# Mutating a minibinder against a PA2169 family four-helix-bundle protein

The target is a PA2169 family four-helix-bundle protein from Haliscomenobacter sp., or possibly one domain of it.

Target sequence: MRQKLNWVDALNELIRINYDRVSEYEKAIQDVEHEDERLVTLFNHHASMSRLNVHGLRQLIFSFEGEPIMDPVIRGKLLRVWMDFKASLFGKDRKLVLTSLESKELKVQQAYDDALAQHHDFPYRIRLELLKQRQLLRNALISILDTSMMHAAAEEMINH

Starting binder: MTRTEAEIRRIVAALKEDFDRNIDPDVPDPALAFVDYAQEWLERNIETEEELAYFMKAVKAEL

Co-folded model of the target and the binder:
């Protein structure tokens, strides 16, 4: 009983983090959509990845007769307001958008690492799903880092 | 439970003090790095528009 509640709580934390990731990518799309269609395509892919991660985590929680959290619509709105505030201070340029996404991707990686490290007693089914999701998210982090380096290189060439 | 503006201001001041103690001095944009650091606390703790407004005001004041 208490062990399953700890597992459900850990999985719900990962659901929350994936919902936050969707919100951040959706805001990033709005910030770049008139300037860079390749970034929009990339960001949509990463948001979709988190929607699929949520689905997998919810199915695990249901299989233990637990209750997954609902989509935190209020939280998504609050994060959007914060991102607008950040843009009002620093601008919406692609470098800042990519830097913000890098920071989020690192936090998401840490959250999966922490869940796996703190719950050695996860059933094999949970552990396999989390390892799969962590690998997909690691590939997304690499994609964002590669994109950030390409934009930095392009800026240097323009400025000589 | 909704925190007061004074409580939020004290929290942000503590976040700033902690950030300043631990920041890599070579970071290119310390103000942006602080805002990203403050976002971690916000993601774990803020649940209302009123608290967010206090938080944003306090964060801006620390820049």

Every structure and binding effect described here is a computational prediction, not a measurement.

## Helix 2 and the binder's loops

As a result of E40H, predicted affinity holds. Glu40, on the binder's second helix, rests against the target's Lys107, and histidine does the same without the negative charge. An acid seems dispensable here for now. The starting design remains the incumbent, meaning the best design so far and the parent of the next mutant.

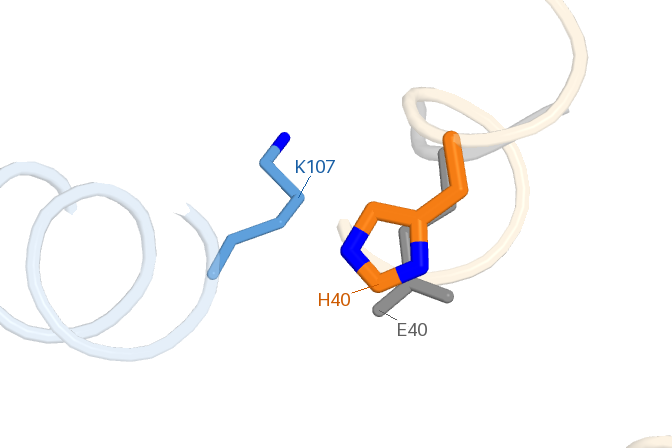
E40H beside the target's Lys107, with the old side chain in gray, the new one in orange and target residues in blue. Each close-up shows one of several predicted models, with close polar atoms joined by dashes; the text goes by what most predictions agree on, which may be fewer bonds.

The next mutant carries D29W and R44E, and the computed verdict is an equivalent binder. Asp29, in the loop before helix 2, only grazes the target's Phe90, whereas tryptophan reaches the target's Leu96. Position 44 has no lasting contact with either charge. A new hydrophobic contact does not guarantee a gain, and neither mutation is kept.

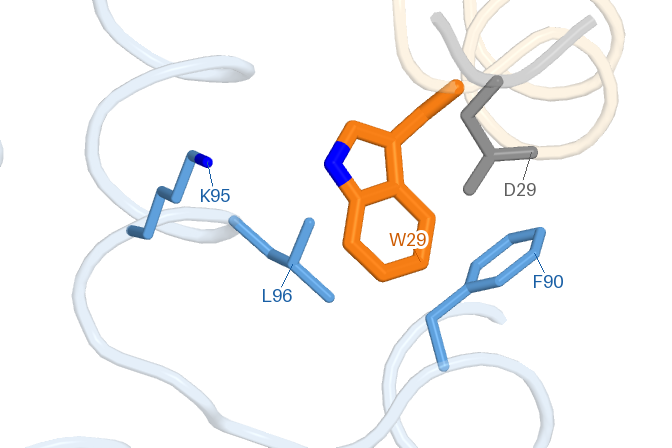
D29W with the target's Phe90, Lys95 and Leu96.

Introducing D29S leaves predicted affinity unchanged. The small serine gives up the glancing contact with the target's Phe90, and elsewhere the binder's Glu43 loses its salt bridge to the target's Lys107. Neither interaction appears essential, and the incumbent stays.

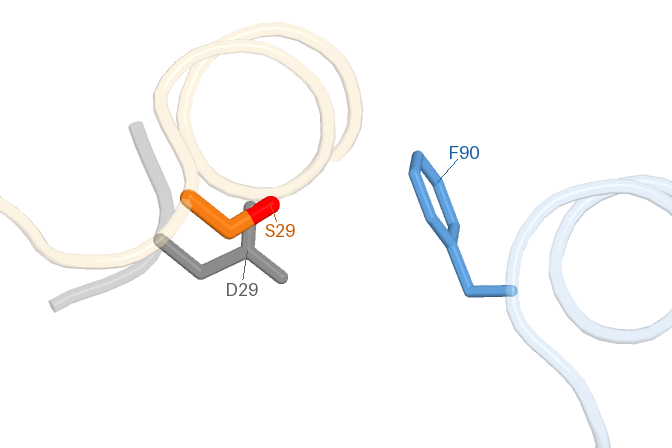
D29S near the target's Phe90.

L32M with R44H, compared with the incumbent, produces equivalent binding in the model. Leu32 on helix 2 lies against the target's Phe90, and the longer methionine extends to Leu96 as well, while His44 stays clear of the target. The binder's Gln39 gains a hydrogen bond to the target's Lys86, and its Glu40 a salt bridge to Lys107. The contacts don't explain why all this brings no gain, and the pair is dropped.

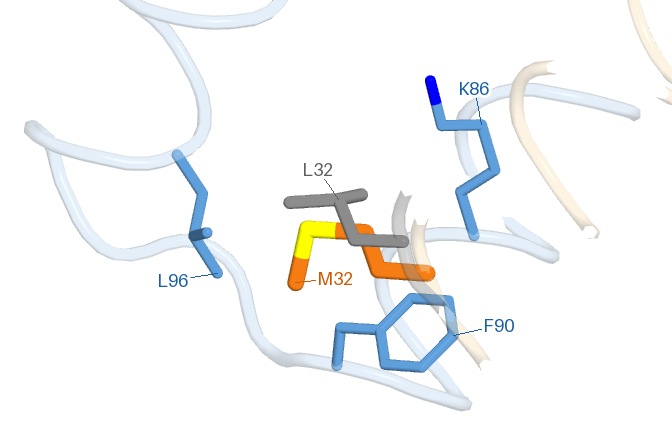
L32M with the target's Lys86, Phe90 and Leu96.

Judged against the incumbent, the E40R and L63F mutant's predicted hold is neither firmer nor looser. Arg40 leaves the target's Lys107, as one might expect of like charges, and the binder's Glu43 loses its salt bridge to the target's Lys104. At the binder's C-terminus, Leu63 touches the target's Leu89, and phenylalanine adds Phe90. These effects may cancel or may all be small. The starting design stays.

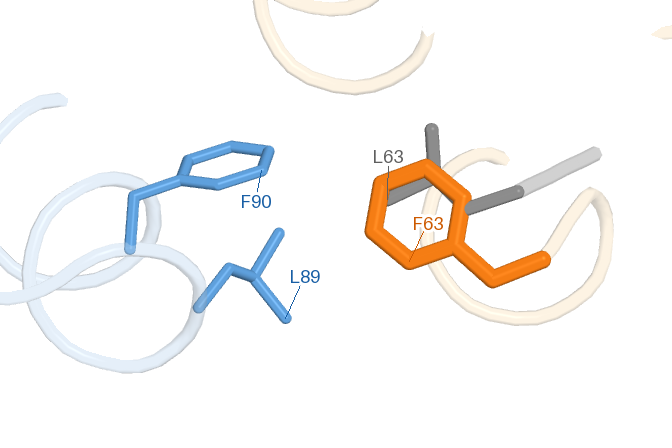
L63F with the target's Leu89 and Phe90.

## The helix 2 face from position 32 to 43

With L32Y and E43K together, predicted affinity increases, and this mutant becomes the incumbent. Where Leu32 meets just Phe90 on the target, tyrosine lies against Lys86, Phe90, Leu96 and Ser100 and hydrogen-bonds to the backbone of Leu96. A ring with a polar tip suits such a partly greasy, partly polar site.

The binder's Glu43 has a mixed environment, forming salt bridges with the target's Lys104 and Lys107 but sitting close to its acidic Asp20 and Glu24. Lysine trades those bridges for one with Glu24, contacts Asp20 and Leu79, and retains the backbone hydrogen bond with the target's Arg75. Relief of charge repulsion plausibly helps, but this mutant cannot divide the credit between its mutations.

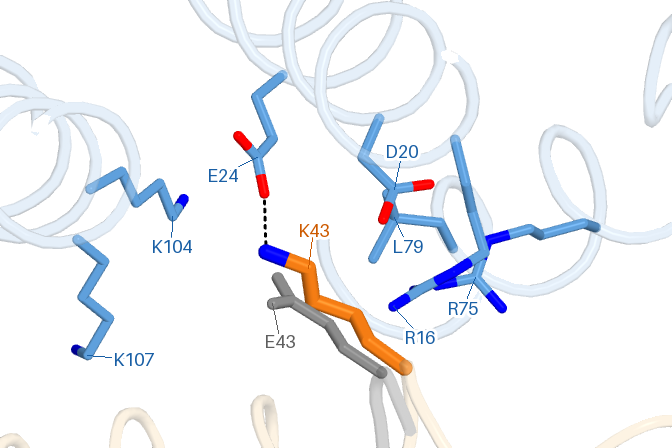
E43K among the target's Asp20, Glu24, Arg75, Leu79, Lys104 and Lys107.

For the Y32E mutant, the computed verdict is a severely impaired binder. Glutamate still touches the target's Phe90, but loses Lys86, Leu96, Ser100 and the backbone hydrogen bond. As a single mutation, it shows that position 32 matters. The likely cost is the lost packing plus a charge placed against a hydrophobic surface. Tyr32 stays.

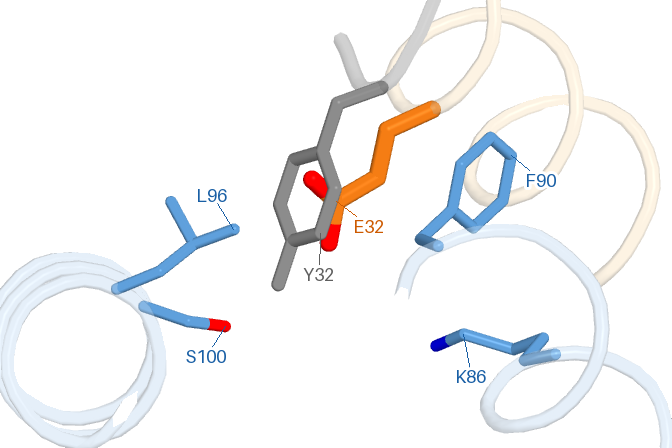
Y32E with the target's Lys86, Phe90, Leu96 and Ser100.

Introducing V35I and L42F leaves modelled affinity where it was. The binder's Val35 sits against the target's Trp82, Lys86 and Phe90, and isoleucine adds Leu89. Its Leu42 meets Trp82, and phenylalanine adds the target's Leu78 and Leu79. The binder's Lys43 also gains a salt bridge to the target's Asp20, while its Leu52 slips off Trp82. The extra bulk seems tolerated but unrewarded, and is not kept.

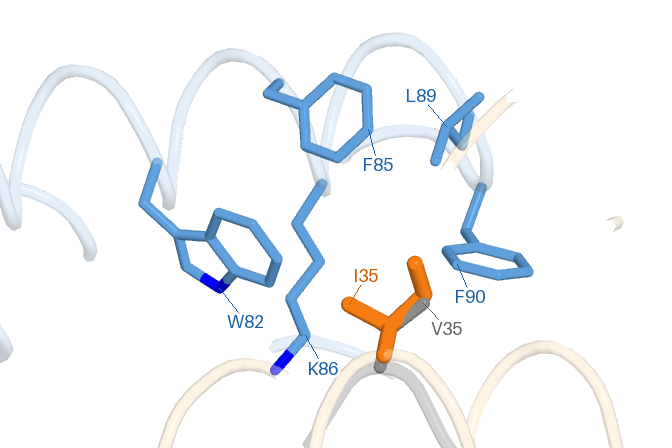
V35I with the target's Trp82, Phe85, Lys86, Leu89 and Phe90.

E40K, compared with the incumbent, produces much looser predicted binding and is discarded. Lysine abandons the contact that Glu40 makes with the target's Lys107, and the binder's Leu52 comes away from the target's Trp82. Repulsion from Lys107 cannot be the whole story, since arginine was tolerated here alongside L63F. That mutant still had Glu43, however, so a positive charge at 40 may become costly once Lys43 sits a helical turn away.

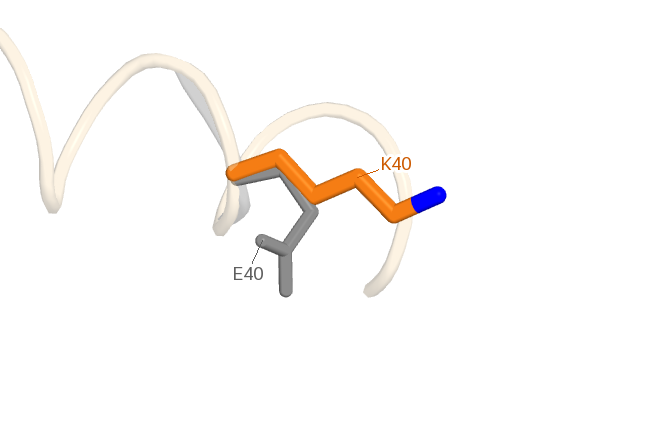
E40K with the old binder laid onto the new pose, where no target residue is close enough to be drawn.

## Helix 3 and its flanking loops

Against the incumbent, the V59I and L63Y mutant's computed grip is about the same. Val59, on the binder's third helix, touches the target's Trp82, and isoleucine reaches Phe85 too. Tyr63 loses the leucine's contact with the target's Leu89 and finds no stable replacement. This end of the binder seems permissive, and the incumbent stands.

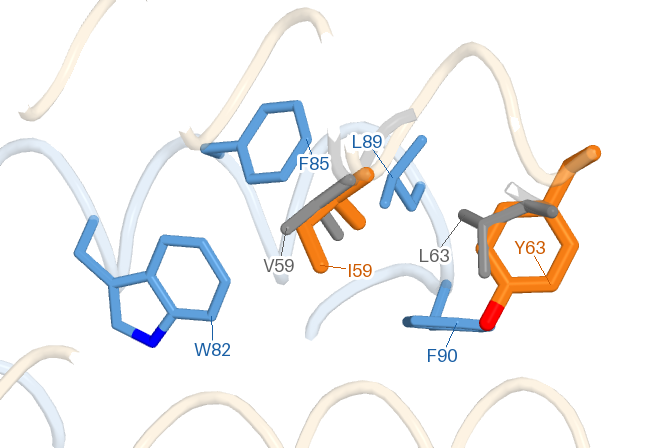
V59I and L63Y with the target's Trp82, Phe85, Leu89 and Phe90.

As a result of M56Q, predicted affinity rises, giving a new incumbent. Met56 on helix 3 contacts the target's Val81, Trp82 and Phe85, and glutamine, similar in length but polar, keeps the aromatic partners and lets go of Val81. Elsewhere, the binder's Asp36 gains a salt bridge to the target's Lys104, while its Glu40 moves near the target's like-charged Glu24. The binder's Gln39 loses its hydrogen bond to Trp82, and its Lys60 and Leu63 leave the target's Phe85 and Leu89. The binder may be settling differently, but these contacts do not clearly account for the gain.

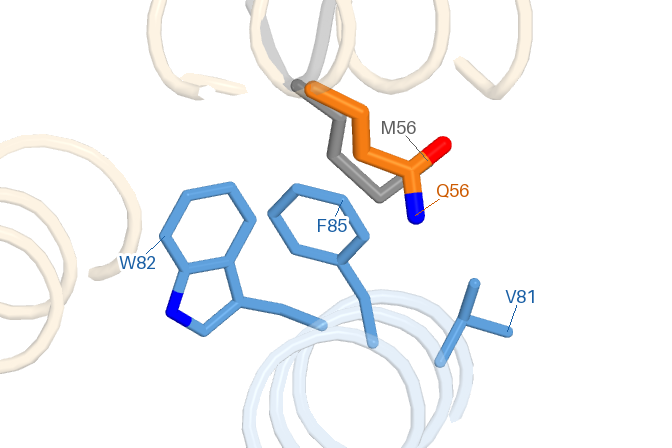
M56Q with the target's Val81, Trp82 and Phe85.

The I46V mutant comes out as an equivalent binder in the prediction. Ile46, in the loop between helices 2 and 3, just brushes the target's Leu78, and so does valine. Trimming a methyl group from such a peripheral residue apparently matters little. Ile46 is retained.

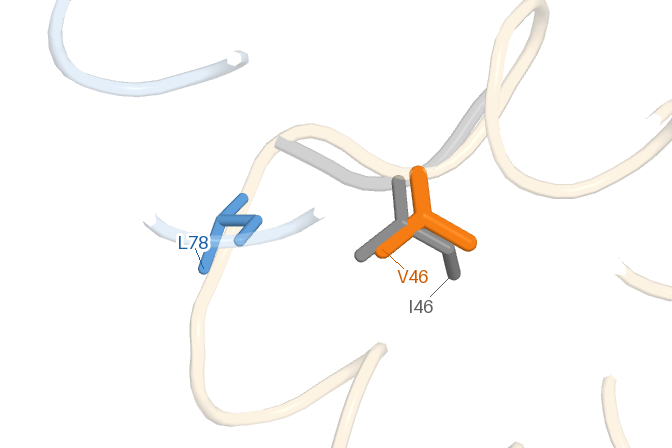
I46V near the target's Leu78.

## Around the target's Trp82

Introducing Y32V and V35Y lowers predicted affinity, so the incumbent stays. Val32 touches the target's Phe90 and Leu96 but loses Lys86, Ser100 and the backbone hydrogen bond. Tyr35 preserves the valine's packing and adds hydrogen bonds to the target's Trp82, including its backbone. The binder's Gln39 regains its bond to Trp82 but leaves Leu79, its Leu63 returns to Leu89, and its Asp36 loses its bonds to the target's Ser100 and Lys104. Given Y32E, removing Tyr32 is the likelier cause, though Tyr35 could contribute.

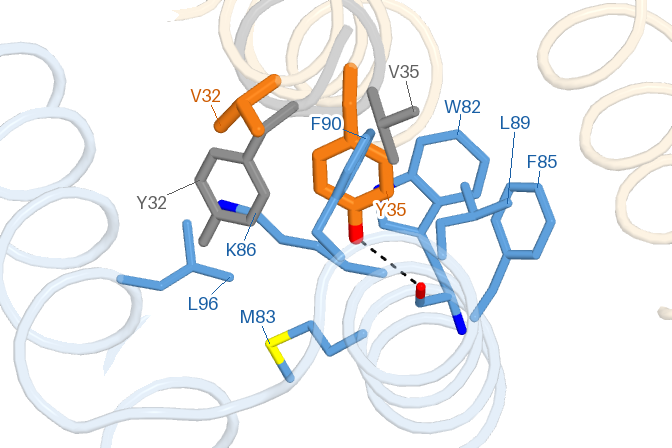
V35Y and Y32V with the target's Trp82, Lys86, Phe90 and Leu96.

F55I, set against the incumbent, produces equivalent computed binding and is not adopted. Phe55 on helix 3 leans on the target's Trp82, and so does isoleucine, which suggests that this contact needs no aromatic ring. A new salt bridge from the binder's Glu40 to the target's Lys104, and added packing of its Lys43 on Glu24, bring no net benefit.

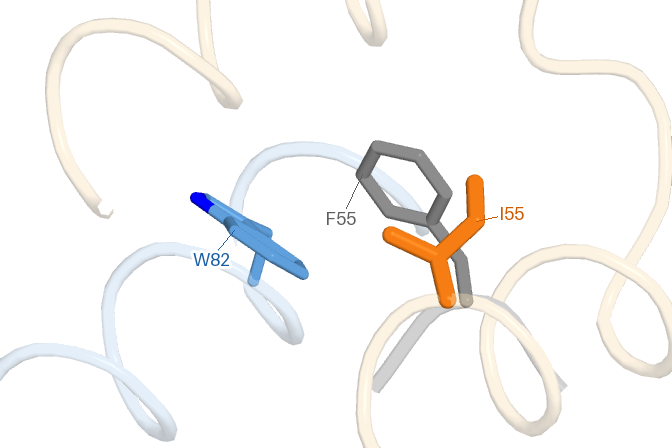
F55I against the target's Trp82.

Next to the incumbent, the K43M and F55Y mutant's predicted hold is looser. Met43 keeps the backbone hydrogen bond to the target's Arg75 and rests on Arg75 and Leu79, but gives up Asp20 and the Glu24 salt bridge. Tyr55 still meets the target's Trp82. The binder's Glu40 moves away from Glu24 and pairs with the target's Lys107, and its Glu49 pairs with Lys77, while its Gln39 lets go of Lys86 and its Leu52 of Trp82. Losing the positive charge beside the acidic patch is a reasonable explanation, but the added hydroxyl at 55 could also hurt. Neither mutation is kept.

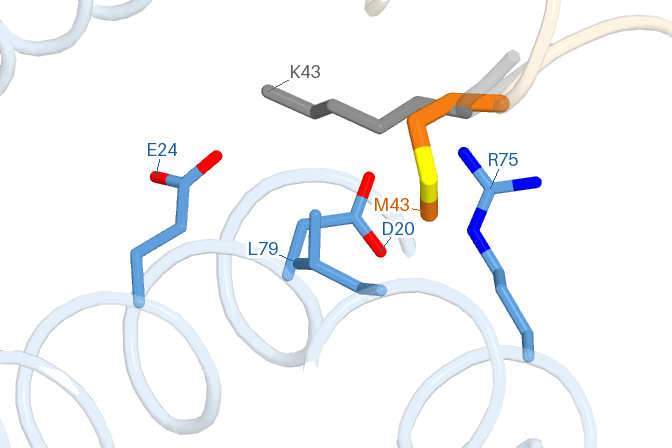
K43M with the target's Asp20, Glu24, Arg75 and Leu79.

With D29E and F55L, predicted affinity increases, and the pair goes into the incumbent. Glutamate, a methylene longer than aspartate, reaches the target's Leu96 instead of skimming Phe90. Leu55 maintains the contact with the target's Trp82. Yet Trp29 also reached Leu96, and Ile55 also met Trp82, without a gain in either mutant. The contacts therefore don't reveal which mutation helps or why.

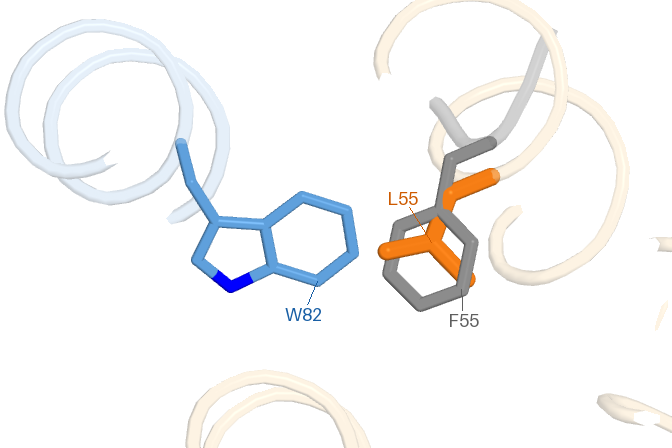
F55L against the target's Trp82.

## Near the target's Leu96, Leu78 and Leu79

For Y32T with I46A, the computed verdict is a greatly impaired binder, and it is dropped. No reliable bound pose emerges, so the new contacts are unknown. Threonine is probably too short to span the target surface from Lys86 to Ser100 as Tyr32 does, which fits the other losses on replacing that tyrosine. Ile46 has only a marginal contact with the target's Leu78, but alanine there could still disturb the binder's loop.

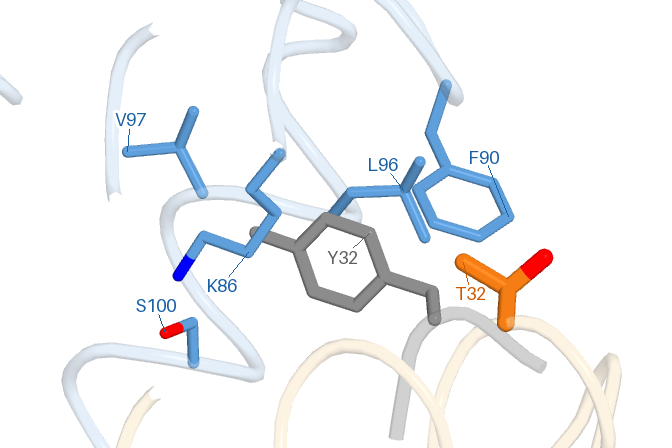
Y32T, with the mutant laid onto the earlier design's pose, beside the target's Lys86, Phe90, Leu96, Val97 and Ser100.

Introducing Q39Y and V59M sharply decreases predicted affinity. Gln39 on helix 2 hydrogen-bonds to the target's Glu24 and Lys86 while resting on Leu79 and Trp82. Tyrosine keeps that packing and adds the target's Lys27, but forfeits the hydrogen bonds. Met59 adds the target's Phe85, as isoleucine did without evident harm.

The binder's Tyr32 trades its bond to the Leu96 backbone for one to Lys86, its Asp36 loses its bond to Ser100, and its Ala38 leaves Trp82. Its Leu42 gains the target's Leu78, while its Glu40 nears the acidic Asp20. A bulky ring at 39 may be displacing helix 2, although neither mutation is tested alone. The incumbent stays.

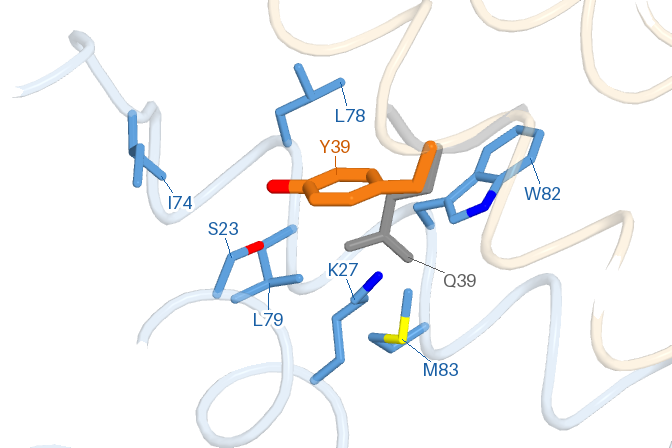
Q39Y, with the old binder laid onto the new pose, among the target's Lys27, Leu78, Leu79 and Trp82.

## The whole interface

The best design carries D29E, L32Y, E43K, F55L and M56Q. It is predicted to bind far better than the starting design, and its interface is modelled with confidence.

Final binder: MTRTEAEIRRIVAALKEDFDRNIDPDVPEPAYAFVDYAQEWLKRNIETEEELAYLQKAVKAEL

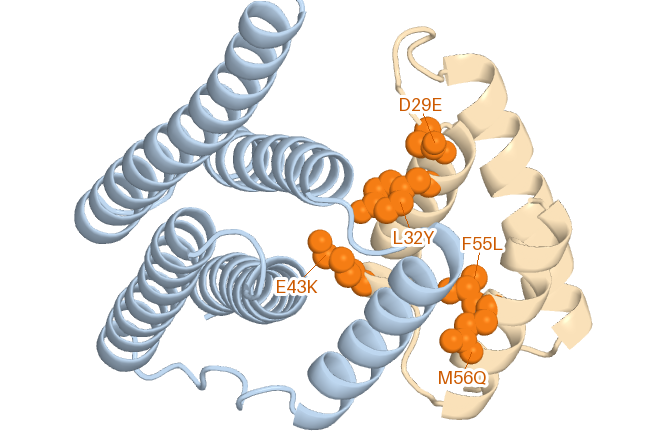
The final complex, with the target in pale blue, the binder in pale orange and side chains that differ from the start as orange spheres.

The predictions favor a binder that surrounds the target's Trp82 with modest, mostly nonpolar side chains: Val35, Ala38 and Leu42 from helix 2, and Leu52, Leu55 and Val59 from helix 3. Enlarging these brings no predicted gain in the mutants tried. At binder position 56, glutamine is favored over methionine against the target's Trp82 and Phe85.

The clearest preference is for tyrosine at binder position 32, covering the target's Phe90 and Leu96 and bonding to the Leu96 backbone. On the polar side, the favored arrangement has the binder's Lys43 facing the target's Asp20 and Glu24, its Gln39 linking Glu24 and Lys86, and its Asp36 meeting Lys86, Ser100 and Lys104. Glu29 and Leu55 are supported only as a pair, and binder positions 44 and 63 look permissive.

The predictions argue against an acidic or small residue at binder position 32 and against lysine at 40 alongside Lys43. Less certainly, since these mutations come paired with others, they also argue against removing the positive charge at 43 or putting a bulky aromatic at 39.